Biochemist: The target is an NB-ARC domain-containing protein from Solanum.

Target sequence: MVSAMERLAKEMVDKCGGLPLAVVVLSGLLSHKRGLEEWQKVKDHLWQYIKDDSIEVSCILSLSYNNLSTALKQCFLYFGIFPEDHVVRVDHILWLWMAEGFIPTGIEIMEDVAEGFLNELIRRSRIQVVRTFWEKVGKCRIHDLLRDLAVQKKHWRCCTWRCVLTICL

Starting minibinder: MRALRDLLRYLEERGNYELARELFELIKRKAGSDQQEIYKIIVAVYFLAEMKGISIDEAARRVIKKLQ

Predicted complex (target, then binder):
Amino acid sequence: MVSAMERLAKEMVDKCGGLPLAVVVLSGLLSHKRGLEEWQKVKDHLWQYIKDDSIEVSCILSLSYNNLSTALKQCFLYFGIFPEDHVVRVDHILWLWMAEGFIPTGIEIMEDVAEGFLNELIRRSRIQVVRTFWEKVGKCRIHDLLRDLAVQKKHWRCCTWRCVLTICL
Amino acid sequence: MRALRDLLRYLEERGNYELARELFELIKRKAGSDQQEIYKIIVAVYFLAEMKGISIDEAARRVIKKLQ
Repeated sequence: MVSAMERLAKEMVDKCGGLPLAVVVLSGLLSHKRGLEEWQKVKDHLWQYIKDDSIEVSCILSLSYNNLSTALKQCFLYFGIFPEDHVVRVDHILWLWMAEGFIPTGIEIMEDVAEGFLNELIRRSRIQVVRTFWEKVGKCRIHDLLRDLAVQKKHWRCCTWRCVLTICL
Repeated sequence: MRALRDLLRYLEERGNYELARELFELIKRKAGSDQQEIYKIIVAVYFLAEMKGISIDEAARRVIKKLQ
């Protein structure tokens, strides 16, 4: 029963080439999937991209990205505007997302929705927690390989300081 | 919205009651109840302060002057 899914997971992890980022991103992707059939489809897709006895990490990162909703894709890609190794305050990134219009308006409070989006990106291992305060994420960052993917998919660079200056100054 | 309340409270706690009032009135005029537009103004204040190395108070004054 569960052991068939455990075997599939082990097969895929064994092909990650010992790369921690690949393993955590794959684990996040699989946790989103609800069954053996869906996990088998992920494996069948990844097996097309084996090189030198391991899955190319770019394939795992791209598959995980493609499984994000349109709104989550926008929020994730936005992290590409920050320099490499930049640590972002959570309140700042949520405000930027809301100012950009990525967060839907409705009955729910926008700040709570935006926080939910950030938590989902963290759960999928697209964003790393750097610091927490009282069980809330206070600072976060994007892994350099994921940042490279975000910059690649968003051909036009959006400068952080230019976005802020355009809003007001 | 929590971000607007916190910014206004910060200004009031520093003794800048007139500045907080002016900022609130500006936001009501320029953005009304449009949350995205309100966040644009809030982001402008905080990030201007950070980029220029000036106080939140001074950044708010500059944003008000620019948008009035």

Structural biologist: The structures are computed, and all effects on binding are estimates from them, untested by experiment.

Biochemist: Take R2N+Q36Y. In binder helix 1, R2 contacts target E111 and forms a salt bridge with D112. In helix 3, Q36 lies against target A99 and G101, hydrogen-bonding to the A99 backbone. Is the mutant predicted to bind better?

Structural biologist: No, far worse, and it has no reliable docked position. Losing the charge or crowding the backbone with a ring could be responsible, but the replacements can't be separated.

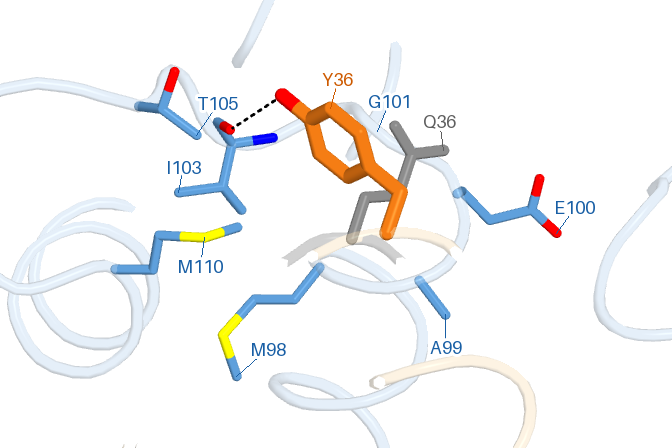
Q36Y near target A99, E100 and G101, with the old side chain gray, the new one orange and target residues blue. Each close-up shows one of several predicted models, with close polar atoms joined by dashes; the text counts only contacts that most of the models share.

Biochemist: In D6N+F47M, D6 has no consistent target contact, while F47 in helix 3 rests on target H92, L96 and V164. Is this expected to be worse than the parent?

Structural biologist: No, better, and it becomes the parent. M47 keeps H92 and V164 and trades L96 for W161, while N6 makes no lasting contact. Flexible methionine may fit this largely hydrophobic patch better, though D6N could contribute.

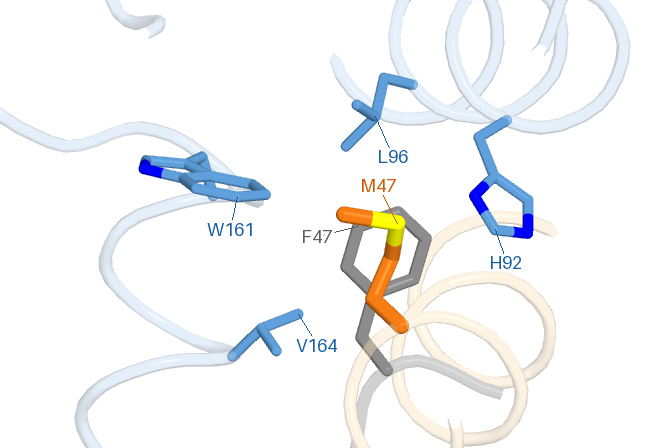
F47M with target H92, L96, W161 and V164.

Biochemist: Would Y46R+L48F make predicted binding worse or better? In helix 3, Y46 touches target W95 and L48 touches target C168.

Structural biologist: Worse. Each new side chain keeps the same partner, so the contacts don't explain the loss.

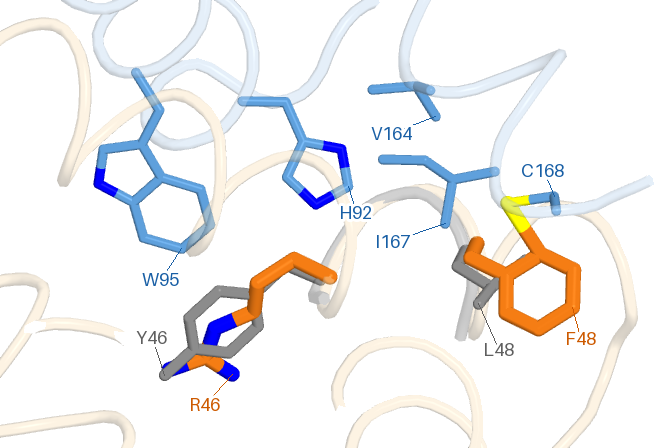
Y46R+L48F with target H92, W95, V164 and C168.

Biochemist: Binder A3, in helix 1, sits against target W95 and hydrogen-bonds to E111 through the backbone. Is A3S a predicted gain, loss or wash?

Structural biologist: A large loss. The model gives no dependable binding arrangement, so I can't say why a hydroxyl costs so much in this parent.

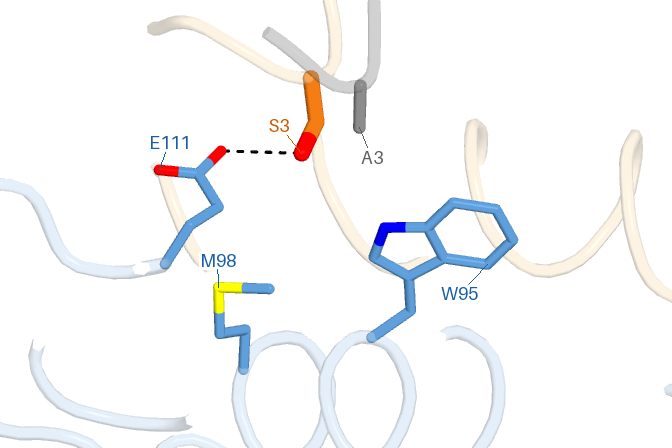
A3S with target W95, M98 and E111.

Biochemist: In helix 3, K40 leans on target A99 and K52 only grazes target C168. Does K40R+K52V enhance computed binding?

Structural biologist: No, it reduces it sharply. R40 keeps A99 and adds a hydrogen bond to target T160, while V52 has no steady partner. The extra bond doesn't secure a gain, and either replacement could be at fault.

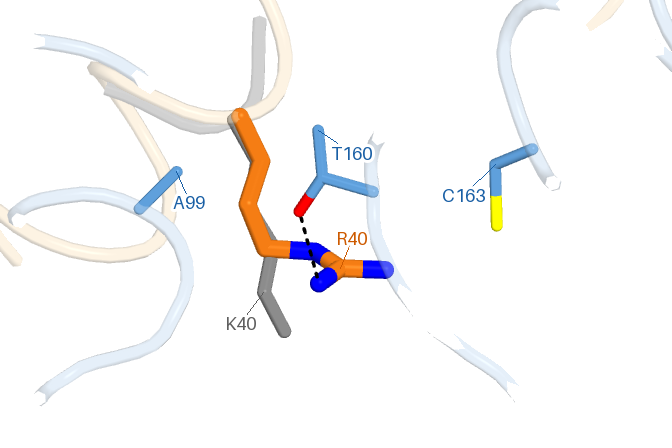
K40R with target A99, T160 and C163.

Biochemist: Y46N shrinks the binder side chain resting on target W95. Is it predicted to be worse than the parent?

Structural biologist: No, it is better, and we carry it forward. N46 still touches W95, binder I42 now joins it, and M47 reaches target L96. A smaller residue probably lets helix 3 settle more closely around the tryptophan.

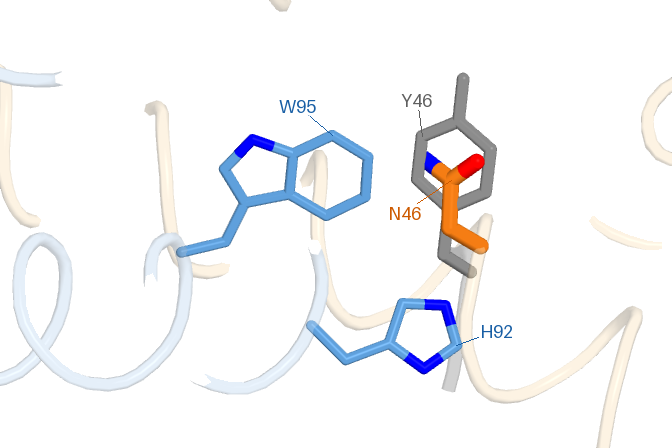
Y46N beside target H92 and W95.

Biochemist: A3S+E50D revisits the alanine by target W95 and E111. It also shortens E50 in helix 3, which touches target R89 and hydrogen-bonds to H92. Worse or better in the model?

Structural biologist: Better, making this the new parent. S3 hydrogen-bonds to both W95 and E111, and D50 forms a salt bridge with R89 while staying against H92. Both plausibly help. Since A3S alone fares badly in the earlier parent, its effect seems to depend on the accompanying residues, perhaps N46 or D50.

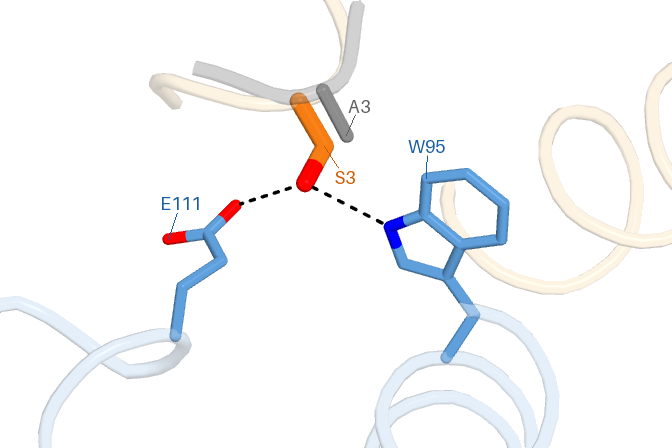
A3S with target W95 and E111.

Biochemist: Binder M1 just brushes target E111. Y39, in helix 3, contacts target W95, M98, A99, M110 and E111, hydrogen-bonding to the last. What's the prediction for M1R+Y39I: gain, loss or wash?

Structural biologist: A loss. R1 forms salt bridges with target D112 and E115, but binder R2 gives up D112 and approaches the like-charged target R89. I39 loses W95 and E111, and S3 loses its hydrogen bond to W95. The new charge pairs apparently can't offset this disruption, whichever replacement causes it.

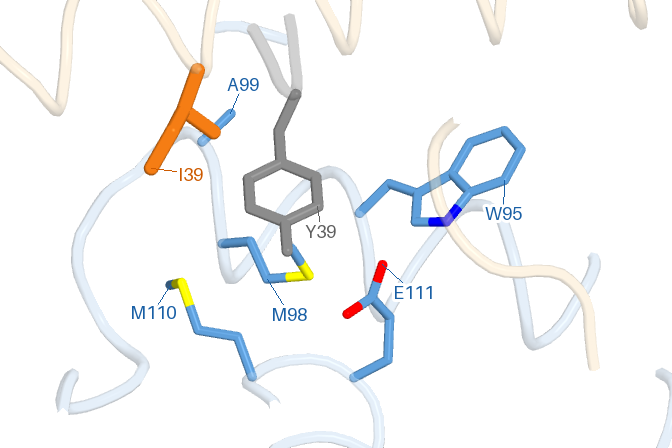
Y39I with target W95, M98, A99, M110 and E111.

Biochemist: Binder K40 now rests on target T160. Does K40R alone improve predicted binding?

Structural biologist: No, it's essentially unaltered, so the parent stays. R40 only skims target A99, T160, C163 and V164. That casts suspicion on K52V in the earlier pair, although the parent has changed since.

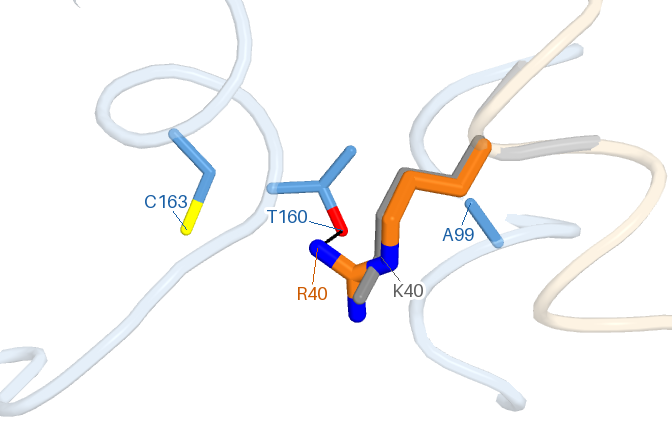
K40R near target A99, T160 and C163.

Biochemist: Q36I replaces the glutamine that touches target G101 and hydrogen-bonds to the A99 backbone. Is it expected to bind worse than the parent?

Structural biologist: Yes, much worse. I36 still touches A99 and G101, but its hydrocarbon side chain can't hydrogen-bond, which likely leaves that backbone group without a partner.

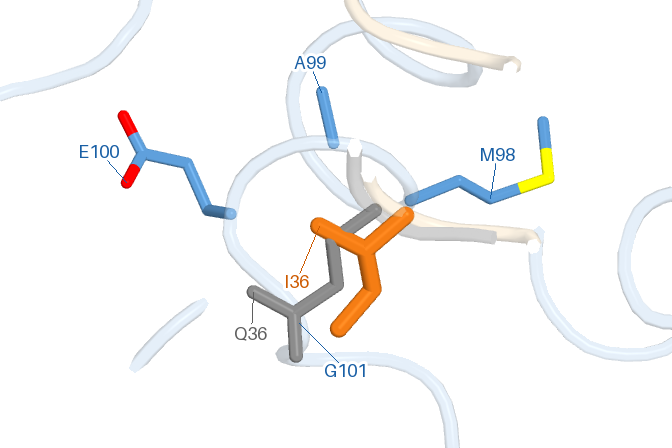
Q36I with target M98, A99, E100 and G101.

Biochemist: K66, in binder helix 4, lies against target I167. Would K66L make modeled binding worse or better?

Structural biologist: Neither, and it isn't kept. L66 touches I167 too, suggesting that leucine and the hydrocarbon stretch of lysine do a similar job.

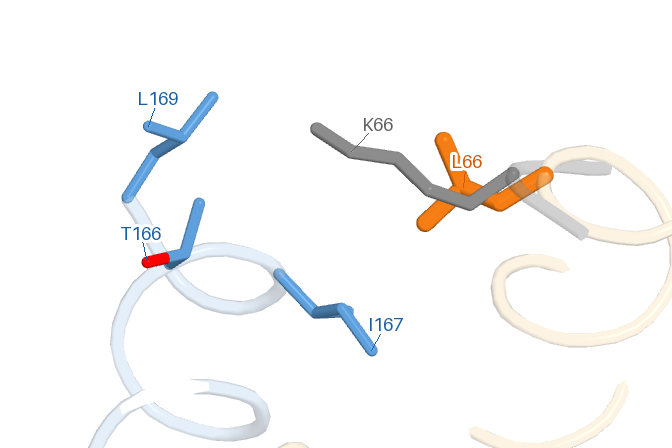
K66L with target T166, I167 and L169.

Biochemist: Back to binder Q36, beside target A99 and G101. Is Q36H a computed gain, loss or wash?

Structural biologist: A large loss. H36 preserves the backbone hydrogen bond but no longer nestles against A99, and binder S3 and I42 lose packing with target W95. So the bond alone seems insufficient, and glutamine's slim, flexible shape probably matters too.

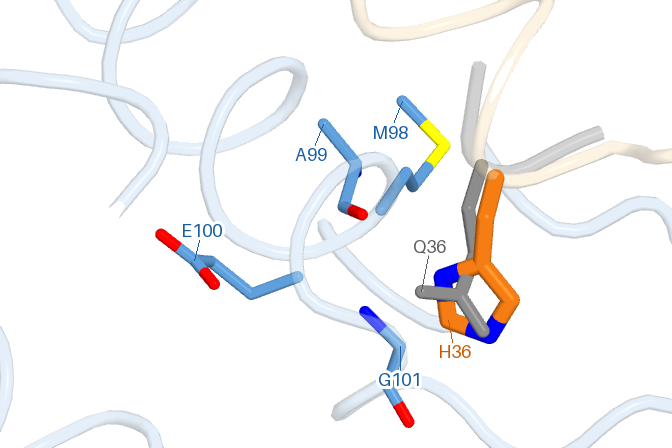
Q36H with target M98, A99, E100 and G101.

Biochemist: Y39L replaces the tyrosine spanning target W95, M98, A99, M110 and E111. Is binding predicted to improve?

Structural biologist: No, it drops steeply. L39 keeps only M98 and A99, and the binder shifts, breaking R2's salt bridge to target D112 and S3's hydrogen bond to W95. As with isoleucine, the ring and hydroxyl are gone, and they seem to hold this whole region in place.

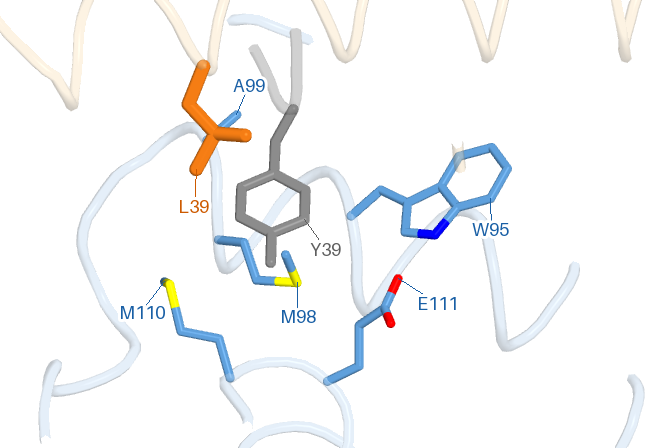
Y39L with target W95, M98, A99, M110 and E111.

Biochemist: S3A+V43A removes the hydroxyl bonded to target W95 and E111, and trims the helix 3 valine touching target W95 and L96. Is it worse than the parent in the model?

Structural biologist: Yes, it's worse. A3 retains just the backbone bond to E111, and A43 makes only glancing contact with W95 and V164. Both loosen the hold on W95, a likely cause, though I can't divide the cost between them.

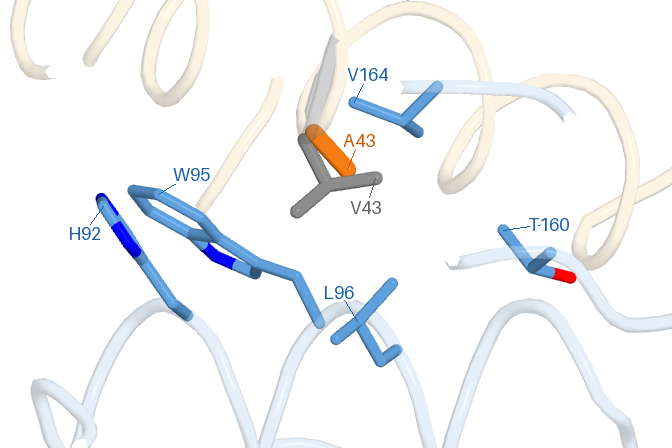
V43A with target H92, W95, L96, T160 and V164.

Biochemist: Binder D50 pairs with target R89 and touches H92. Would D50Y be expected to make binding worse or better?

Structural biologist: Much worse. Y50 touches both residues but can't form the salt bridge, and farther off, S3 loses packing with target W95. A compact acid appears to suit this spot better than a bulky neutral ring.

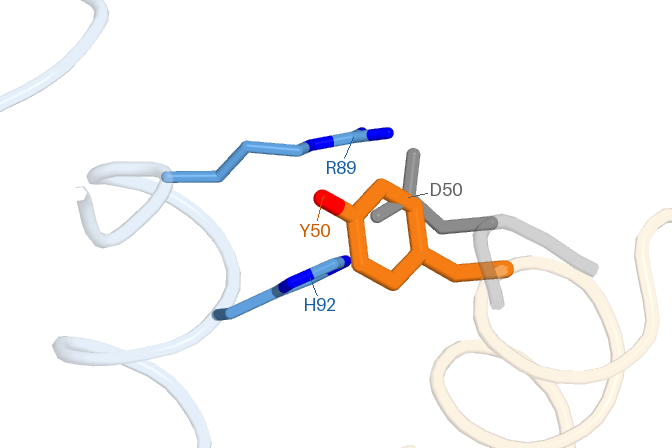
D50Y with target R89 and H92.

Biochemist: Q35 in helix 3 lightly brushes target T105 and M110, and K66 rests on target I167. Is Q35K+K66R a predicted gain, loss or wash?

Structural biologist: A wash, so the parent stands. K35 grazes M110, and R66 grazes T166 and I167. Both positions look peripheral.

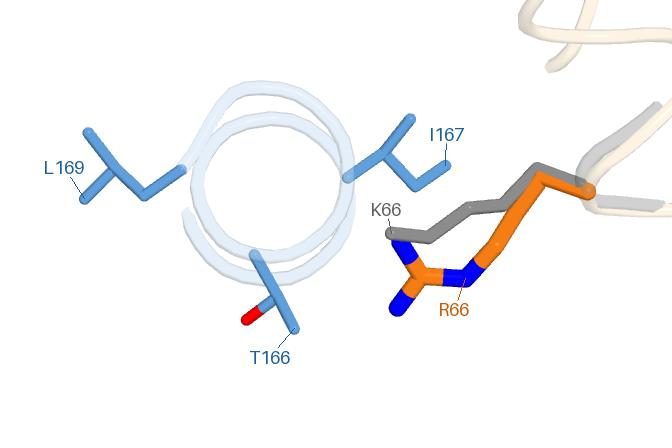
K66R with target T166, I167 and L169.

Biochemist: Which design comes out best overall?

Structural biologist: The one carrying A3S+D6N+Y46N+F47M+E50D. It is predicted to bind far better than the start, with a confidently modeled interface.

Final sequence: MRSLRNLLRYLEERGNYELARELFELIKRKAGSDQQEIYKIIVAVNMLADMKGISIDEAARRVIKKLQ

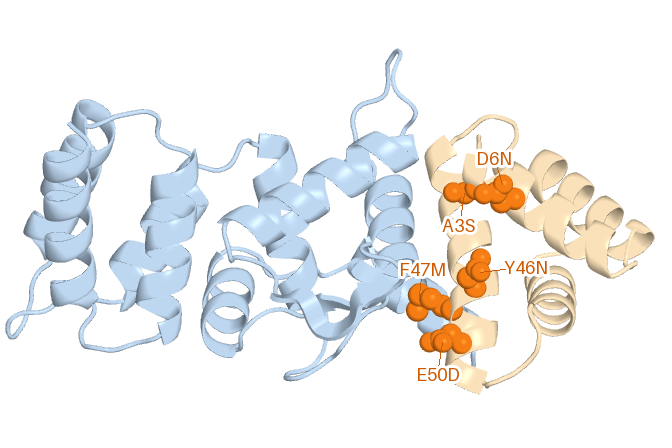
The final complex, with the target pale blue, the binder pale orange and side chains that differ from the start as orange spheres.

Biochemist: What does this target want from a binder?

Structural biologist: The predictions favor surrounding target W95 with binder S3, Y39, I42, V43 and a small residue at 46, such as asparagine. Tyrosine at 39 also links the target's M98, A99 and M110 to E111, and glutamine at 36 fits against the A99 backbone. Charges complement the target at either side, with binder R2 meeting D112 and binder D50 meeting R89. Methionine at 47 suits target H92, W161 and V164, while binder L48, M51 and L67 cover the hydrophobic stretch around target I167 and C168.

Binder positions 35, 40 and 66 tolerate the replacements tried, without predicted benefit. The models argue against aliphatic residues at 39, isoleucine or a ring at 36, and tyrosine at 50. They favor serine at 3 only in the design that also has N46 and D50.